Side-chain replacements in a minibinder against a viral RNase H domain

The target is the RNase H type-1 domain of the Gag-Pol polyprotein from Xenotropic MuLV-related virus.

Target sequence: PDADYTWYTDGSSFLQEGQRRAGAAVTTETEVIWARALPAGTSAQRAELIALTQALKMAEGKKLNVYTDSRYAFATAHVHGEIYRRRGLLTSEGREIKNKNEILALLKALFLPKRLSIIHCPGHQKGNSAEARGNRMADQAAREAAM

Starting binder sequence: QETPEEEAELMEFLDDFFAADGGRLSKEEQRELMISLMRRAGVPVVNVPPFTKESVEFLLKEEMARQ

All structures and effects on binding are computed estimates, untested by experiment.

The binder is first modified through N to D at position 47 and E to I at position 63, and its predicted affinity holds steady. Loop position 47 has no stable target contact in either form. In helix 3, isoleucine rests against target F74 as glutamate does, suggesting that this contact needs no charge. The starting sequence remains the working design.

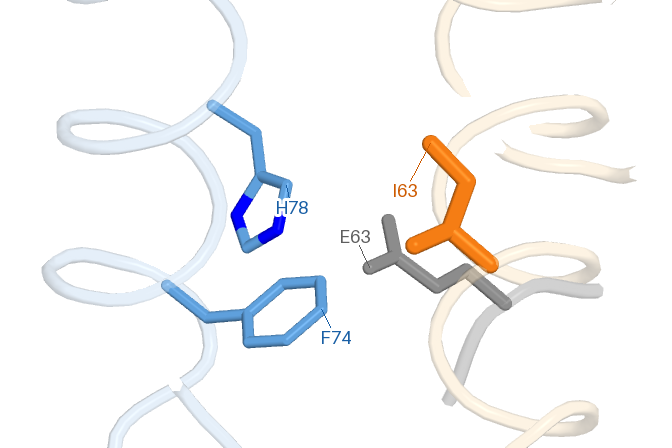
E to I at position 63, with the old side chain in gray, the new in orange, and target F74 and H78 in blue. Only one of the repeated predictions is pictured each time, with dashes for its possible hydrogen bonds; some don't hold up in repeat predictions, and the text doesn't count them.

Together, E to D at position 7, D to N at position 21 and M to E at position 64 are predicted to weaken binding greatly. In helix 1, N21 loses the aspartate's hydrogen bonds to target T91 and S92. Binder D7 and E64 each form a salt bridge with target R71, but E64, in helix 3, gives up packing against target R71 and H120. Either loss could contribute, and the mutant is discarded.

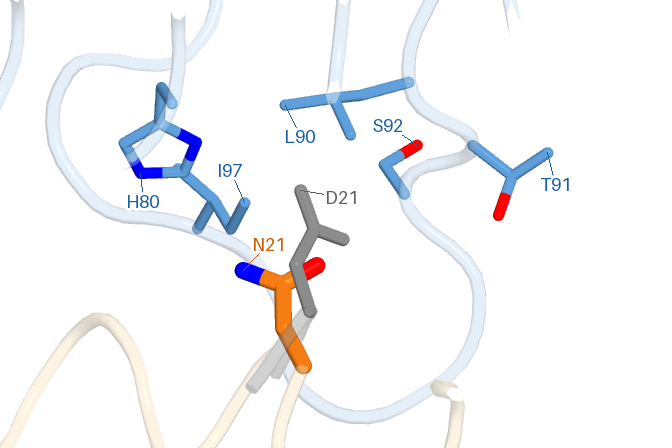
D to N at position 21, near target H80, T91 and S92.

With E to Q at position 9, E to D at position 29 and S to K at position 36, modeled binding ends up slightly worse. Q9, in helix 1, keeps a hydrogen bond to the target R71 backbone but loses the one to S70. In helix 2, D29 preserves the salt bridge to target R87, while K36 loses a hydrogen bond to target E82 and approaches R86, which may repel it. None is kept.

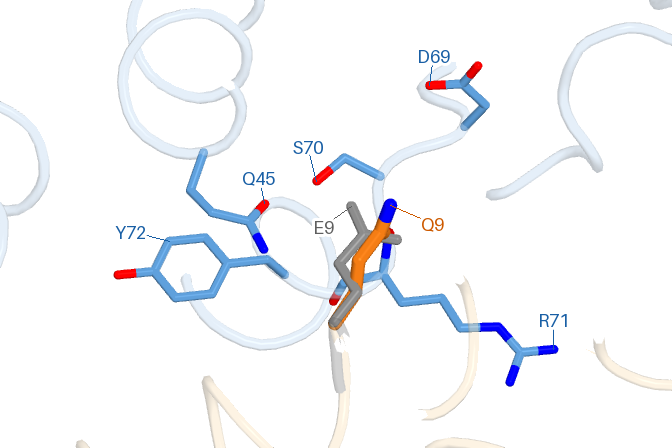
E to Q at position 9, beside target S70, R71 and Y72.

Modeling suggests that, upon S to A at position 36, the binder gains a little affinity. Alanine still lies against target E82 without serine's hydrogen bond, so that bond appears dispensable. Alanine's greater preference for helices may explain the gain. This mutant becomes the working design.

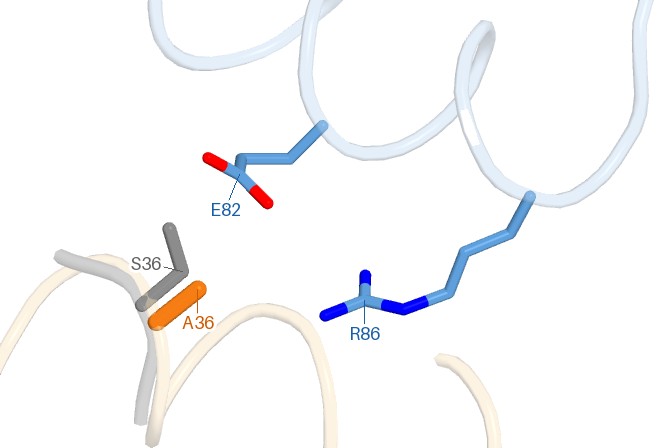
S to A at position 36, with target E82 and R86.

The binder with A to Y at position 36 is predicted to underperform the working design. Tyrosine contacts target E82 just as alanine does, gaining no partner for its extra bulk. The ring may shift the binder, since helix 1 loses hydrogen bonds to target R71 and S92. Alanine stays.

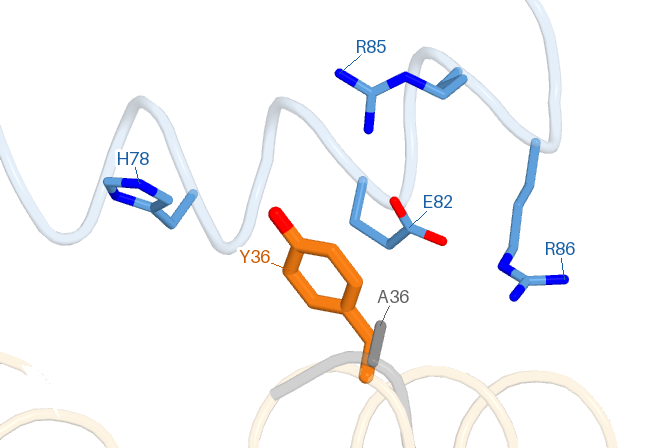
A to Y at position 36, near target H78, E82 and R86.

Through D to E at position 21 and E to Q at position 63, the binder's predicted affinity rises. The longer E21 exchanges hydrogen bonds with target S92 for one with T91 and a salt bridge with R87. Binder Q63 stays against target F74 and adds packing and a hydrogen bond with H78. Either replacement could be responsible, and both enter the working design.

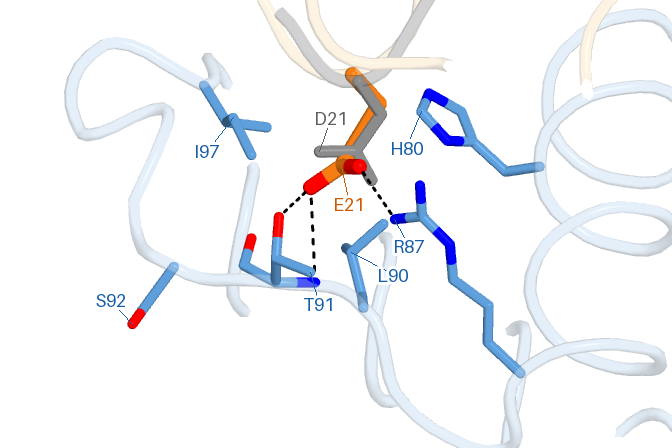
D to E at position 21, among target H80, R87, T91 and S92.

The combination of E to R at position 7, E to D at position 21 and A to S at position 36 is predicted to leave binding essentially unchanged. Position 7, in helix 1, only grazes target R71 in either form. Binder D21 pairs with target R95 instead of R87, and binder S36 regains its hydrogen bond to target E82. These effects may be small or may cancel, and the working design stands.

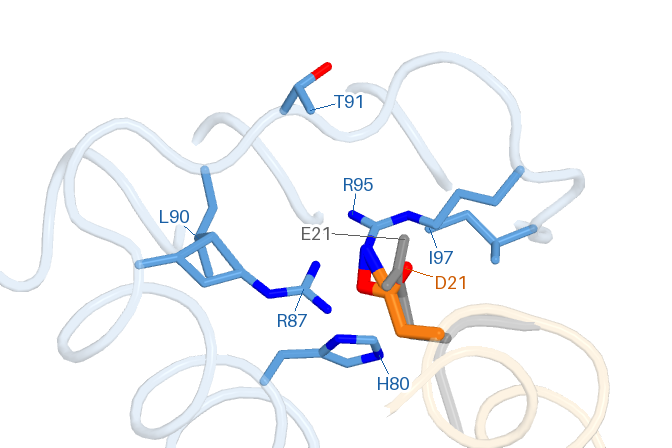
E to D at position 21, with target H80, R87 and R95.

As for R to V at position 24, N to D at position 47 and M to I at position 64, the binder is expected to bind slightly better. In helix 1, V24 removes a positive charge near target R95 and settles against S92, E93 and R95, plausibly relieving repulsion. Binder I64 keeps methionine's contacts with target R71, F74 and H120, while binder D47 has no lasting target partner. All three are carried forward, their separate contributions unresolved.

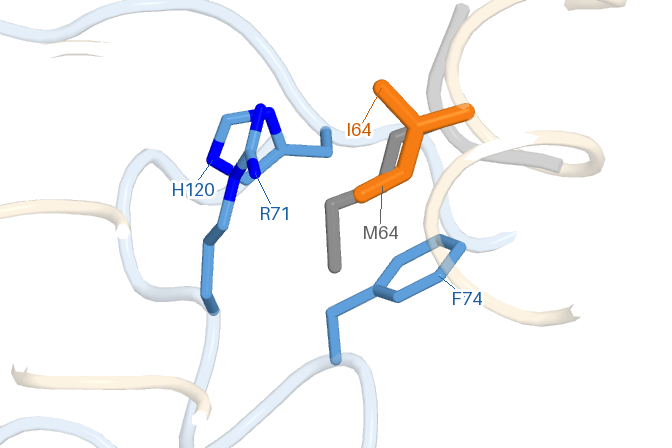
M to I at position 64, beside target R71, F74 and H120.

The mutant with E to W at position 9 and L to F at position 25 falls far below the working design in predicted binding. Beforehand, binder E9 hydrogen-bonds to the target R71 backbone and loop residue L25 touches target I83. The larger rings may not fit, but the mutant cannot be placed reliably on the target, so the cause is uncertain.

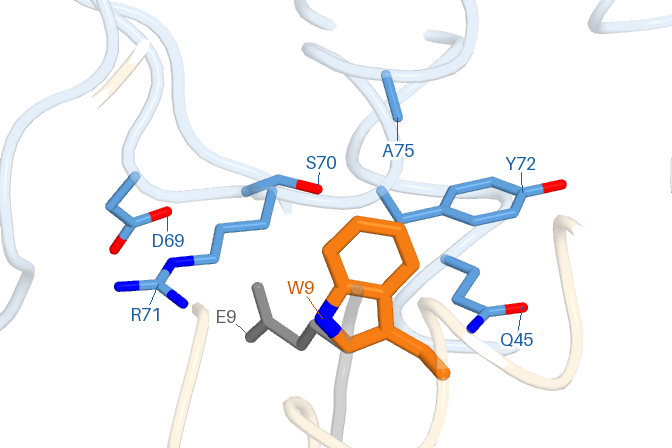
E to W at position 9, near target S70, R71 and Y72.

When the binder is modified through A to G at position 20 and Q to H at position 63, its computed affinity holds steady. In helix 1, glycine trades alanine's packing against target I97 for a backbone hydrogen bond to R95. Histidine still meets target F74 and H78 without glutamine's hydrogen bond, suggesting that this bond is not essential. Neither replacement is adopted.

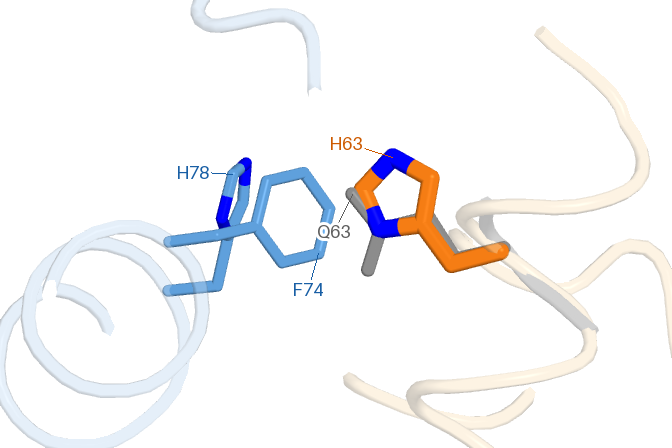
Q to H at position 63, with target F74 and H78.

On its own, L to E at position 10 is predicted to weaken binding slightly. This helix 1 residue switches from packing against target R71 to forming a salt bridge with it. Binder E2 and E6 already pair with that arginine, so another carboxylate may be worth less than the nonpolar contact it displaces. Leucine is retained.

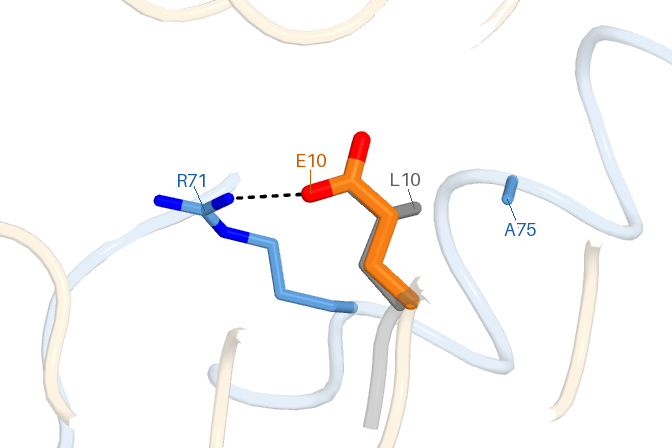
L to E at position 10, beside target R71 and A75.

With E to N at position 21, the binder ends up with weaker predicted binding. Glutamate hydrogen-bonds to target H80, lies against I83 and pairs with R87, whereas asparagine only brushes target H80 and T91. The short amide apparently fails to hold this region, which may also account for part of the earlier decline with N21. Glutamate stays.

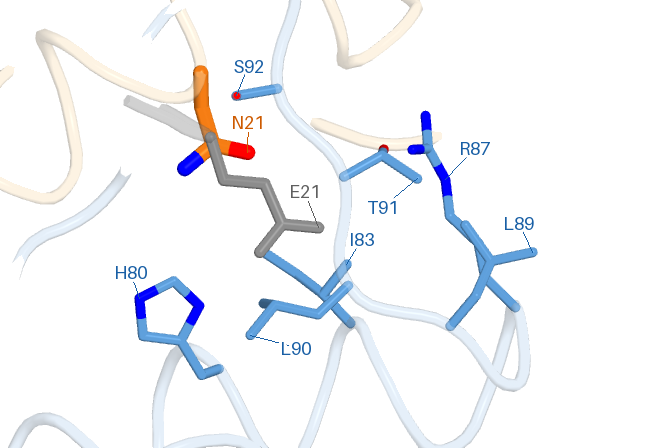
E to N at position 21, among target H80, I83, R87 and T91.

Modeling suggests a loss of affinity upon E to M at position 12, A to Q at position 19 and A to L at position 20, all in helix 1. Methionine still touches target Q45 but forfeits the hydrogen bond to it and the salt bridge to target K98, a plausible source of the decline. Binder Q19 finds no stable partner, and L20 contacts target I97 as alanine does. The mutant is set aside.

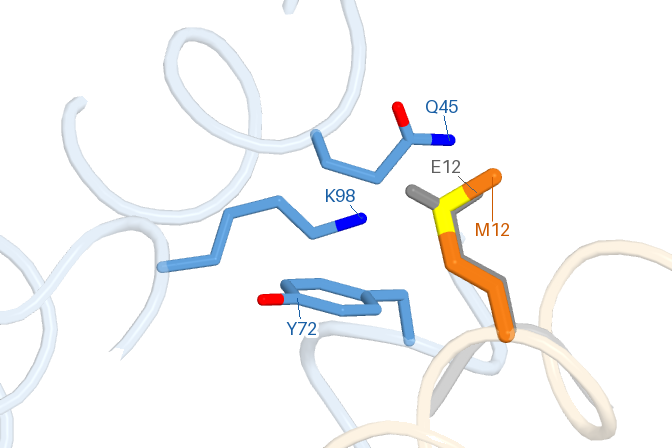
E to M at position 12, with target Q45, Y72 and K98.

The binder with E to Y at position 21 and R to K at position 40 roughly matches the working design in predicted affinity. Tyrosine lacks the salt bridge to target R87 but spreads across H80, L90, S92 and I97, so packing may substitute for charge. In helix 2, K40 still hydrogen-bonds to target H78 but loses arginine's salt bridge to E82. Neither is carried forward.

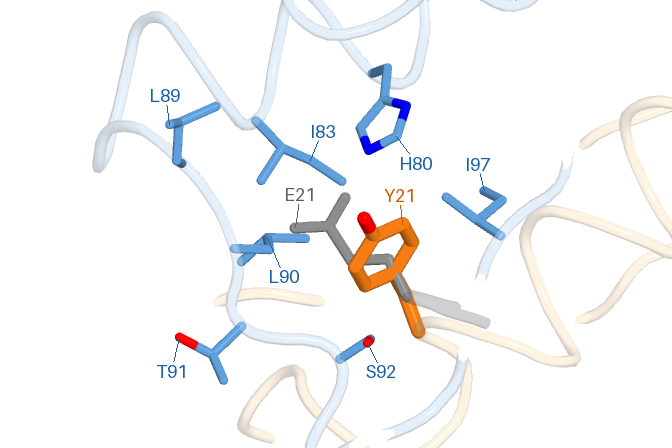
E to Y at position 21, near target H80, L90, S92 and I97.

Through the single replacement D to W at position 16, predicted affinity falls sharply. This helix 1 aspartate hydrogen-bonds to target Y72 and forms a salt bridge with K98. Tryptophan leans on target E96 and K98 but makes neither polar interaction, and binder E2 and E6 lose their salt bridges to target R71. The bulky ring may therefore disturb the seating of the helix, and aspartate is retained.

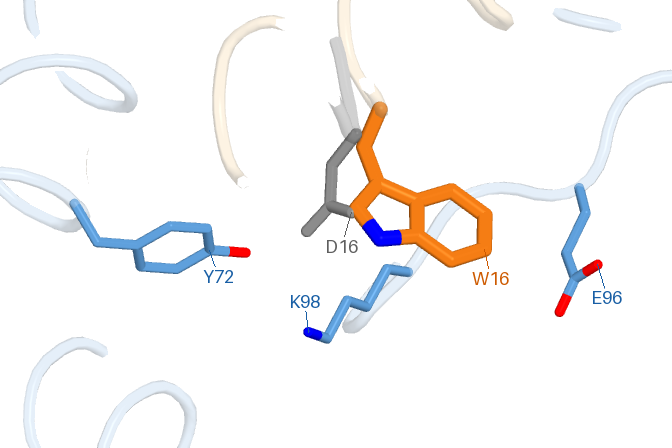
D to W at position 16, beside target Y72, E96 and K98.

In combination, E to F at position 12, E to Q at position 29 and I to H at position 64 are predicted to weaken binding severely. The replacements remove the charges that pair with target K98 and R87, and put a polar ring where isoleucine meets target R71, F74 and H120. No dependable bound arrangement emerges, so the loss cannot be traced to any one of them.

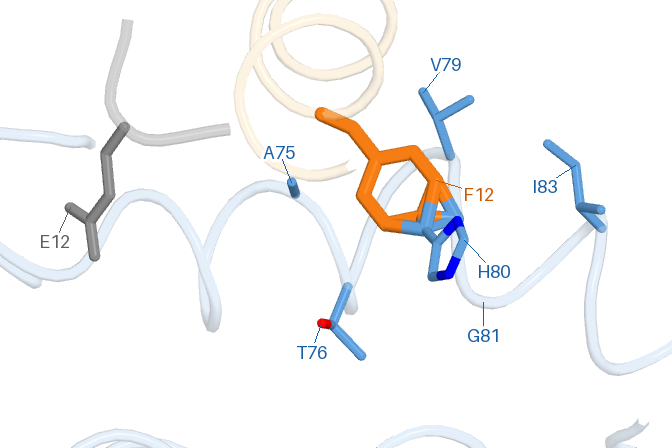
E to F at position 12, with the old binder laid onto the new pose, near target A75, T76, V79 and H80.

As for E to W at position 32, L to Y at position 33 and A to H at position 36, modeled binding ends up far worse. In the working design, these helix 2 residues supply a salt bridge to target R86 and packing against V79, E82 and I83. Three added rings could crowd this face, although the mutant's placement is too uncertain to confirm it.

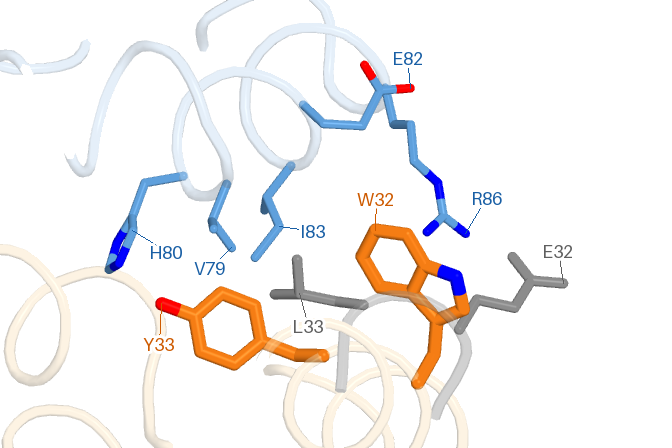
L to Y at position 33 and E to W at position 32, with target V79, E82, I83 and R86.

Modeling suggests that the binder retains its affinity upon E to I at position 21 and A to S at position 36. Isoleucine gives up the salt bridge to target R87 and nestles against H80, L90, T91 and S92, again suggesting that packing can serve here. Serine restores the hydrogen bond to target E82. The working design is unchanged.

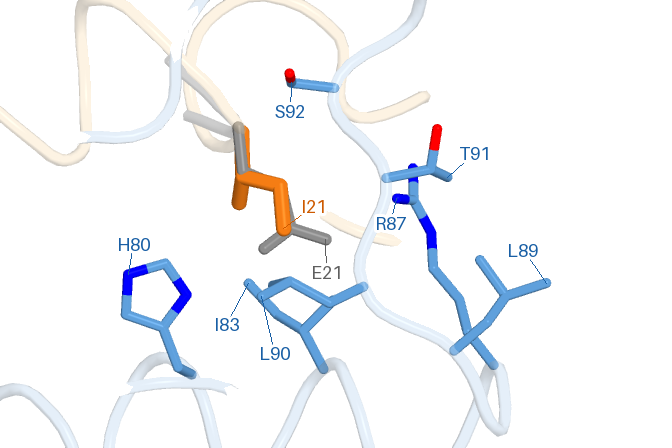
E to I at position 21, among target H80, L90, T91 and S92.

The best design overall carries E21, V24, A36, D47, Q63 and I64, and is predicted to bind far better than the starting binder.

Final binder sequence: QETPEEEAELMEFLDDFFAAEGGVLSKEEQRELMIALMRRAGVPVVDVPPFTKESVEFLLKEQIARQ

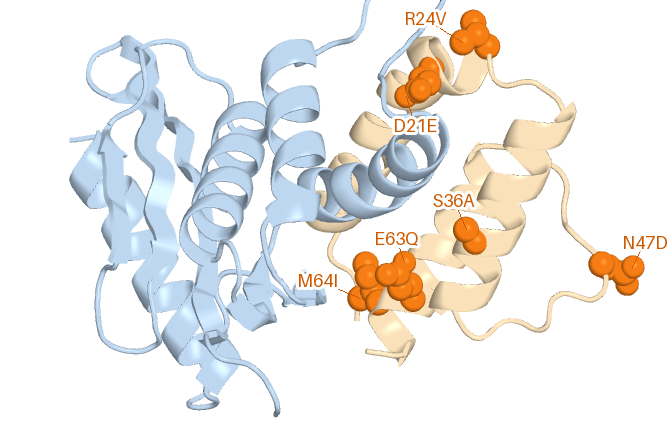
The final complex, with the target in pale blue, the binder in pale orange and side chains that differ from the start as orange spheres.

The predictions favor a nonpolar center bordered by acidic side chains. Binder F13, F17, L25, L33, L37 and L60 cover the target surface around A75, V79 and I83, although none is varied alone. Around them, binder E2 and E6 pair with target R71, E12 and D16 with target K98, and E29 and E32 with target R87 and R86. Of these acids, D16 has the most direct support. Binder position 21 needs a side chain that engages target H80 and the nearby helix or loop: glutamate serves, and mutants with aspartate, tyrosine or isoleucine fare similarly alongside other replacements.

Elsewhere on the binder, the models slightly prefer alanine at 36 and leucine at 10. On evidence from combined replacements, they also favor valine at 24, an uncharged residue at 63 that reaches target F74 and H78, and a nonpolar one at 64. They disfavor asparagine at 21, tryptophan at 16, tyrosine at 36, and combinations that remove the acid at 12 or put bulky rings at 9 and 25 or along helix 2.